Designing an antibody against holo-[acyl-carrier-protein] synthase

The target is holo-[acyl-carrier-protein] synthase from Gammaproteobacteria: MMPTGTGIDIVEVERIKTILAQKNGPRFMQKILHASEISECQSYSNQAAYVAKRFAVKEAMAKALGTGIGTQLAFTDMYVEHDALGKPELKFTQDCTQRLNLQDKHVLLSIADEAAYAVAHVMLFAK

The starting antibody Fv (each chain numbered sequentially, with H: for heavy, L: for light and no prefix for target residues): VH: QVHLQQSGAELLRPGTSVKMSCKASGYNFTSYDLGWTKQRPGHGLEWIGDILPGLSVINYNEKFKGKATLTADKSSSTAYMQFSSLTSEDSAIYYCARDDGNPSDEDDEDYWGQGTSVTVSS VL: DIILTQDELSNPVTSGESVSISCRSSKSLLSNKGGDNLNWFLQRPGQSPQLLIYLASNRESGVSDRFSGSGSGTDFTLEISRVKAEDVGVYYCQQDLGAQLTFGGGTKLEIK

Nothing here is measured in a lab: the structures and all effects on binding are a model's predictions.

1. What does H:D33E + H:D110E do, lengthening one acidic side chain in CDR-H1 and another in CDR-H3? Result: the modelled interaction gets stronger, and this variant becomes the current lead. H:Asp33 forms a salt bridge with the target's Lys31. With an extra methylene, H:Glu33 keeps that bridge, adds one to Arg27 and hydrogen-bonds to Asn24. Nearby, H:Tyr32 settles against Gln22, while H:Leu55 loses Ile19 and Phe28. Neither residue at H:110 makes a lasting target contact, so the longer reach at H:33 is the likelier cause, though this step does not isolate it.

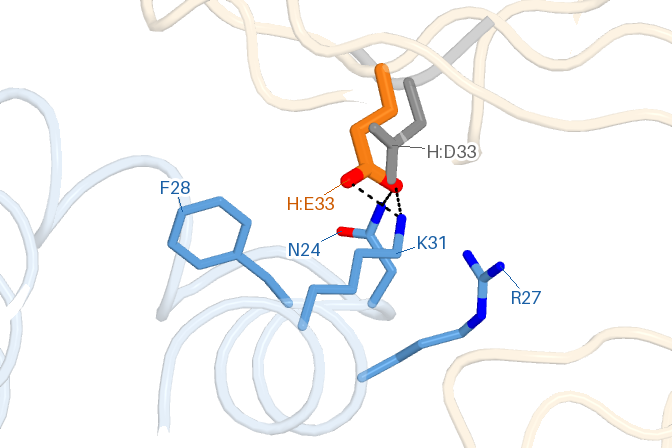
H:D33E beside Asn24, Arg27, Phe28 and Lys31, with the old side chain in gray, the new one in orange and target residues in blue. The close-ups each come from a single predicted structure, whose polar contacts are dashed; the text goes by what most predictions agree on, which may be fewer bonds.

2. How does H:Y32T in CDR-H1 fare? Result: the modelled interaction gets weaker, and the current lead stays. The ring of H:Tyr32 rests against Gln22, whereas threonine only grazes it. The smaller side chain probably cannot cover the glutamine as a flat ring does.

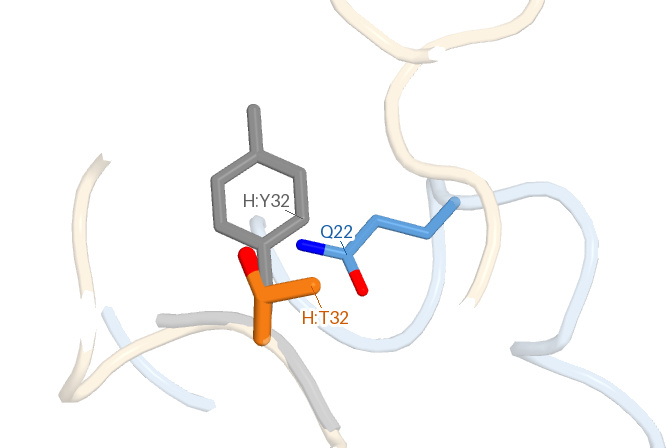
H:Y32T next to the target's Gln22.

3. What about two isoleucines, H:T30I + H:L55I, in CDR-H1 and CDR-H2? Result: a much weaker modelled interaction, so both are dropped. H:30 only brushes Arg15 with either side chain. H:Ile55 keeps the leucine's contacts with Arg15 and Phe55 and adds Phe28. These contacts do not explain the loss, and neither substitution can be blamed alone.

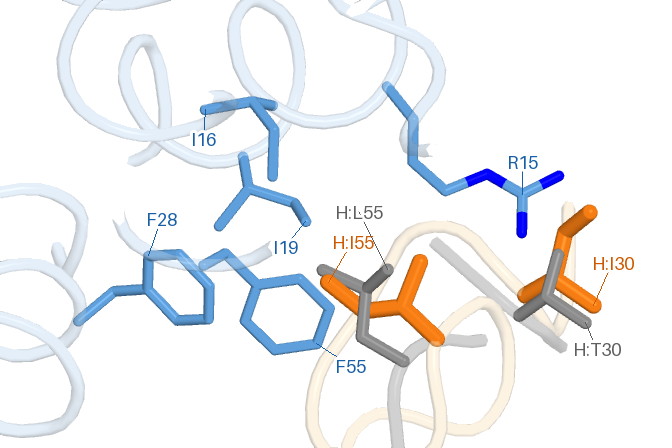
H:T30I + H:L55I with the target's Arg15, Ile16, Ile19, Phe28 and Phe55.

4. What happens with H:L55F + L:Y54L, which adds a ring in CDR-H2 and removes one from the light-chain framework? Result: the modelled interaction weakens, and the pair is set aside. H:Phe55 reaches Ile16 and Ile19 as well as Arg15 and Phe55, and L:Leu54 lies against Lys23, as the tyrosine does. The phenylalanine may fit awkwardly, or leucine may be a poorer partner for the lysine; the step cannot separate the two.

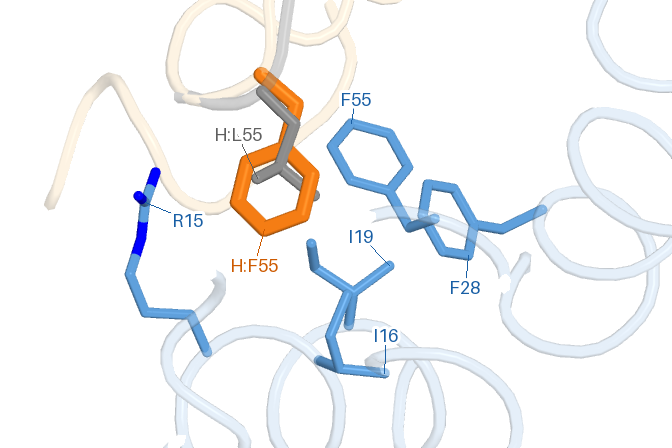
H:L55F among the target's Arg15, Ile16, Ile19, Phe28 and Phe55.

5. What does H:D50Q do, trading an acid in CDR-H2 for a neutral amide? Result: the modelled interaction gets far weaker, and the aspartate stays. H:Asp50 forms salt bridges with both Arg27 and Lys31. With glutamine there, the model cannot place the antibody reliably, so there are no new contacts to read. A negative charge facing this basic pair appears to anchor the interface.

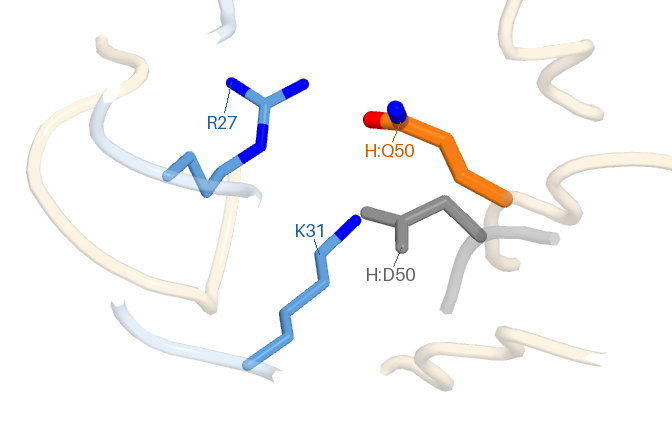
H:D50Q with the target's Arg27 and Lys31.

6. How does the more polar CDR-L3 of L:L97N + L:G98S perform? Result: the modelled interaction strengthens, and both substitutions join the current lead. L:Leu97 hardly reaches Gln30, but L:Asn97 hydrogen-bonds to it through its own backbone. L:Ser98 retains the glycine's backbone hydrogen bond to Arg27. Since the new bond comes from the main chain, the pair may work by adjusting how the loop sits.

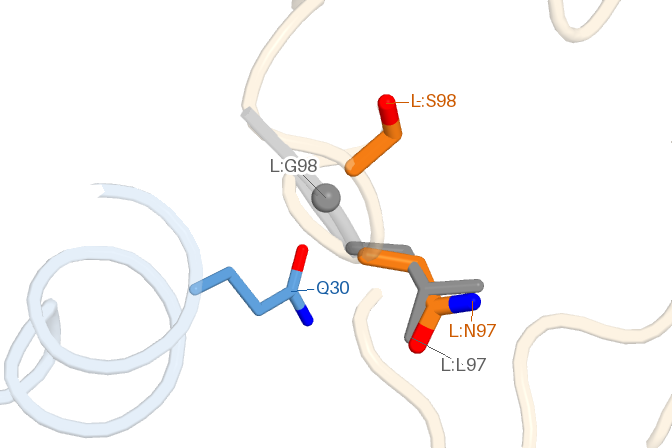
L:L97N + L:G98S near the target's Gln30.

7. What comes of H:G101E in CDR-H3? Result: a weaker modelled interaction, and the glutamate is not kept. The backbone-to-backbone hydrogen bond with Lys23 survives, H:Glu101 leans on Gln22, and H:Leu55 regains Ile19 and Phe28. However, H:Tyr32 loses Gln22, and H:Asp100 loses both its packing and its salt bridge with Lys23. Another negative charge in an already acidic loop may unsettle its neighbours.

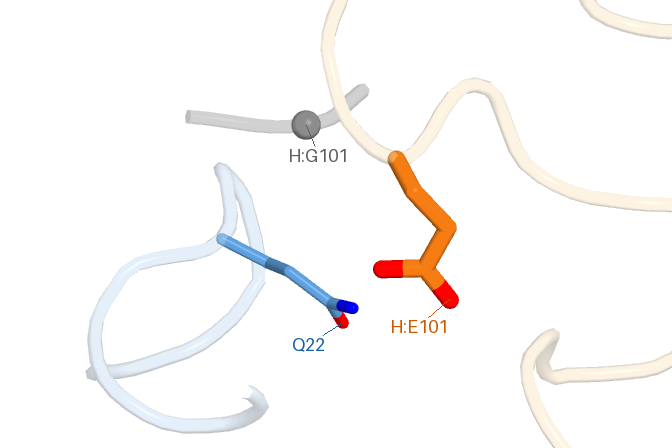
H:G101E beside the target's Gln22.

8. What is the effect of H:D100S, which removes a charge from CDR-H3? Result: the modelled interaction is about the same, and the current lead stands. Serine still sits against Lys23 but cannot form the aspartate's salt bridge, while H:Asn102 picks up a contact with Ala21. Either that bridge contributes little or the new contact makes up for it.

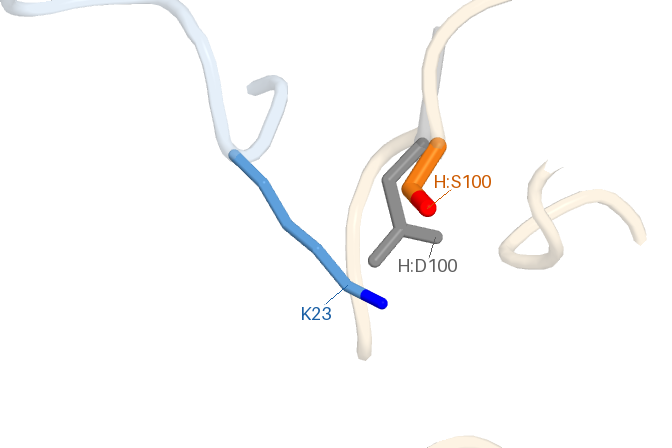
H:D100S with the target's Lys23.

9. And the hydrophobic pair H:P53L + H:D100I, in CDR-H2 and CDR-H3? Result: little changes in the modelled interaction, and neither is carried forward. H:53 has no stable target contact as proline or leucine. H:Ile100 stays against Lys23, which loses its salt bridges to H:100 and L:Glu60 but gains a contact with L:Leu55. H:Leu55 adds Ile16 and Phe28, and H:Asp99 stops packing against Asn24. The gains and losses may simply cancel.

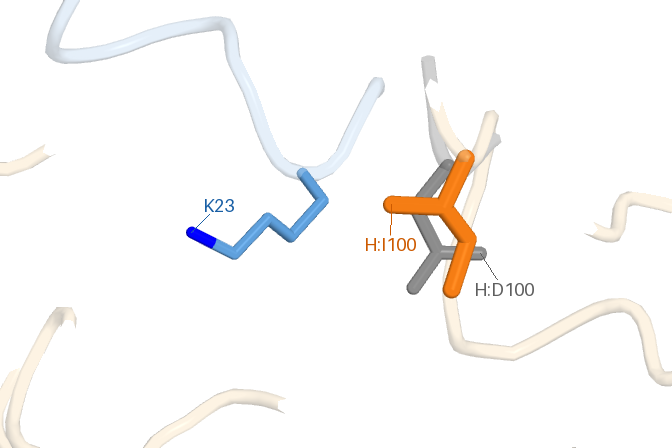
H:D100I with the target's Lys23.

10. What follows from H:D50G + H:N102W, removing a side chain in CDR-H2 and enlarging one in CDR-H3? Result: the modelled interaction weakens sharply, and both are discarded. In the current lead, H:Asp50 bridges Arg27 and Lys31, while H:Asn102 skims Ala21 and Gln22. The model finds no dependable binding arrangement for the variant. Step 5 points to the missing aspartate, although the bulky tryptophan could contribute.

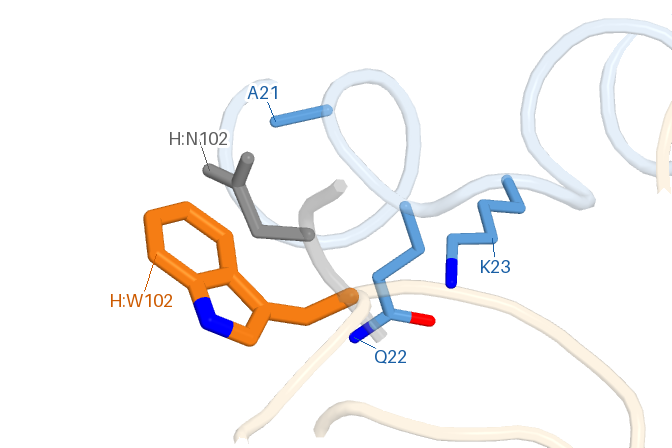
H:N102W, overlaid on the earlier design's pose, with the target's Ala21, Gln22 and Lys23.

11. How does H:S31D + H:Y32F in CDR-H1 compare? Result: the modelled interaction holds roughly level, so the current lead is retained. H:Asp31 keeps the serine's backbone hydrogen bond to Gln22 and adds a salt bridge with Arg15 and a contact with Thr18. H:Phe32 covers Gln22 as tyrosine does. The contacts leave it unclear why these additions bring no net gain.

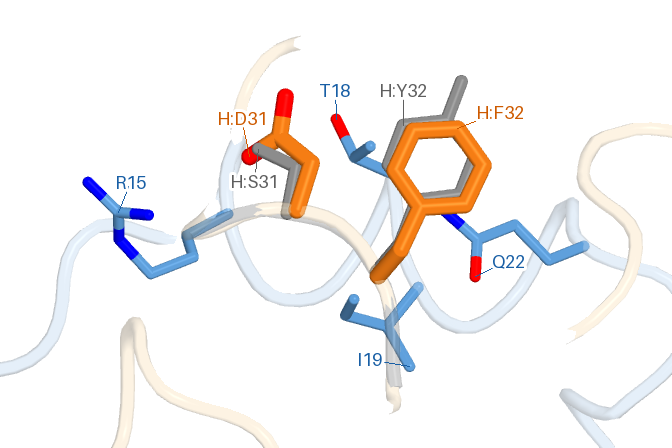
H:S31D + H:Y32F with the target's Arg15, Thr18, Ile19 and Gln22.

12. What do the two new rings of H:L52F + L:N32H do in CDR-H2 and CDR-L1? Result: the modelled interaction gets weaker, and the pair is dropped. H:Phe52 meets the same hydrophobic partners as leucine, Ile19 and Phe28. L:His32 just brushes Gln42, where asparagine has no persistent contact. Elsewhere, H:Leu55 gains Ile19 and Phe28, and H:Asp99 loses its packing with Asn24. None of this clearly accounts for the decline.

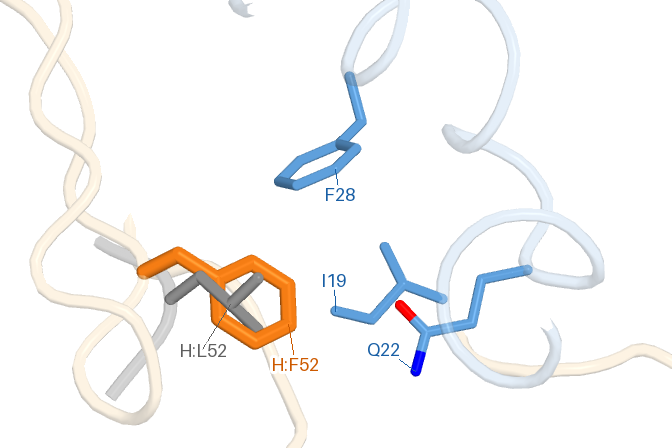
H:L52F with the target's Ile19, Gln22 and Phe28.

13. What does H:L52F do alone? Result: it weakens the modelled interaction, so leucine stays. Here the phenylalanine holds Ile19 but loses Phe28, which H:Leu55 picks up. Because step 12 is also weaker with that contact intact, a poorer fit of the large, rigid ring is a more plausible reason than any single lost contact.

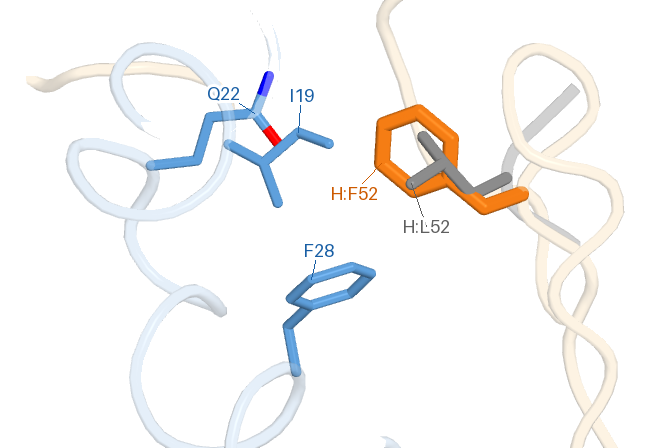
H:L52F on its own, beside the target's Ile19, Gln22 and Phe28.

14. What about a positive charge in CDR-H3, with H:G101K? Result: a stronger modelled interaction, and the lysine enters the current lead. H:Lys101 preserves the main-chain hydrogen bond with Lys23 and also packs against that residue. H:Asp99 exchanges its earlier hydrogen bond and packing with Asn24 for a bond from its backbone. H:Asp100 shifts its packing from Lys23 to Gln22 and hydrogen-bonds to the Lys23 backbone. Glutamate has the opposite outcome here, so length alone is unlikely to explain the gain; a positive charge may help organise this acidic loop.

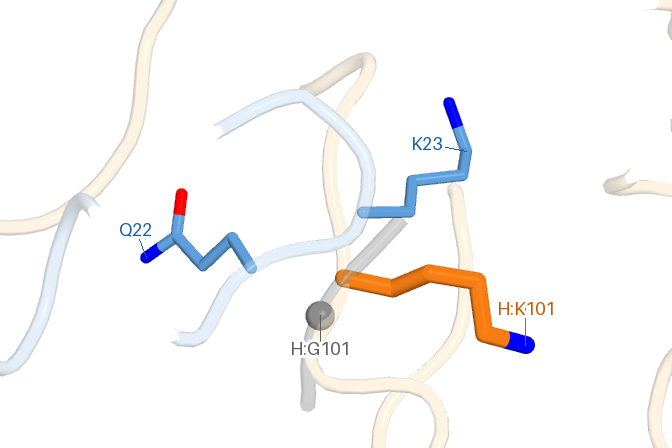
H:G101K with the target's Gln22 and Lys23.

15. How does H:L52F behave with H:Lys101 in place? Result: the modelled interaction is again weaker, and the substitution is left out. H:Phe52 keeps Ile19 and Phe28, but H:Ser31 and H:Tyr32 both let go of Gln22. Meanwhile, H:Leu55 gains Ile19, H:Asp100 gains a salt bridge with Lys23, and H:Asp99 returns to a side-chain bond with Asn24. The details differ in each variant carrying this ring, which suggests that its surroundings must shift to accommodate it.

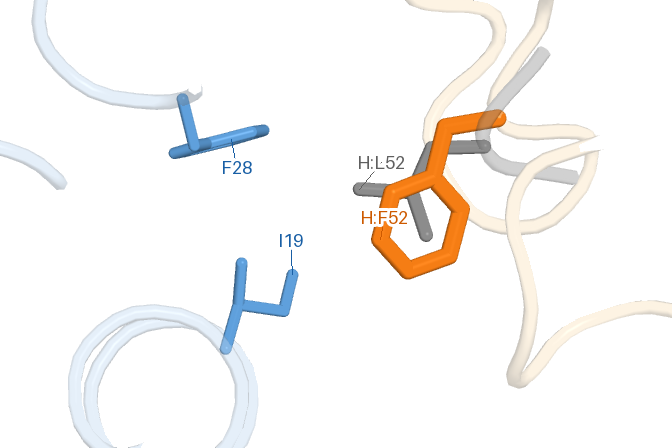
H:L52F alongside the target's Ile19 and Phe28.

16. What happens with H:T30N + L:L101Y, in CDR-H1 and CDR-L3? Result: the modelled interaction becomes much weaker, and neither is adopted. H:Asn30 loses the threonine's faint contact with Arg15. L:Tyr101 lies against Arg27, as leucine does, and adds hydrogen bonds to Asn24 and Arg27. H:Asp100 regains its packing with Lys23, while L:Asp96 loses Asn24. The tyrosine may crowd this region, but step 3 also replaces H:Thr30 and also fares very poorly, so either substitution could be responsible.

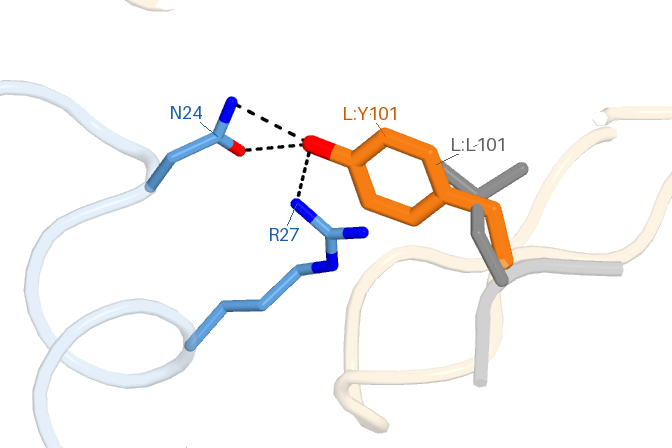
L:L101Y with the target's Asn24 and Arg27.

The best design overall carries H:D33E + H:G101K + H:D110E + L:L97N + L:G98S, from steps 1, 6 and 14. Its modelled interaction is far stronger than that of the starting design, and its interface is predicted with confidence.

Its sequence: VH: QVHLQQSGAELLRPGTSVKMSCKASGYNFTSYELGWTKQRPGHGLEWIGDILPGLSVINYNEKFKGKATLTADKSSSTAYMQFSSLTSEDSAIYYCARDDKNPSDEDDEEYWGQGTSVTVSS VL: DIILTQDELSNPVTSGESVSISCRSSKSLLSNKGGDNLNWFLQRPGQSPQLLIYLASNRESGVSDRFSGSGSGTDFTLEISRVKAEDVGVYYCQQDNSAQLTFGGGTKLEIK

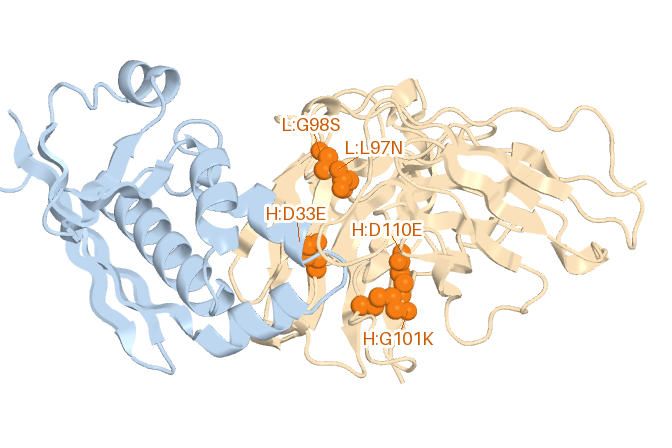
The whole final complex, with the target in pale blue, the antibody in pale orange and the side chains that differ from the start as orange spheres.

So what does this target want from a binder? Above all, the predictions favor acidic side chains facing Arg27 and Lys31: aspartate at H:50 and, probably, the longer glutamate at H:33. CDR-L3 supports them with backbone hydrogen bonds to Arg27 and Gln30, with L:Asn97 and L:Ser98 favored as a pair.

On the hydrophobic patch of Ile19, Phe28, Ile32, Phe55 and Phe75, the favored design uses the aliphatic H:Leu52, H:Leu55 and H:Val57, the last of which is never varied. Along the loop from Gln22 to Asn24, the predictions favor an aromatic ring at H:32, lysine at H:101 and backbone hydrogen bonds from CDR-H3. H:100 is more forgiving and can do without its charge.

The predictions argue against removing the acid at H:50, and against phenylalanine at H:52, threonine at H:32 and glutamate at H:101. Replacing H:Thr30, H:Leu55, L:Tyr54 or L:Leu101 also looks risky, though that evidence comes only from paired substitutions. Extra contacts alone are a poor guide, since several variants gain them while their predicted binding gets weaker.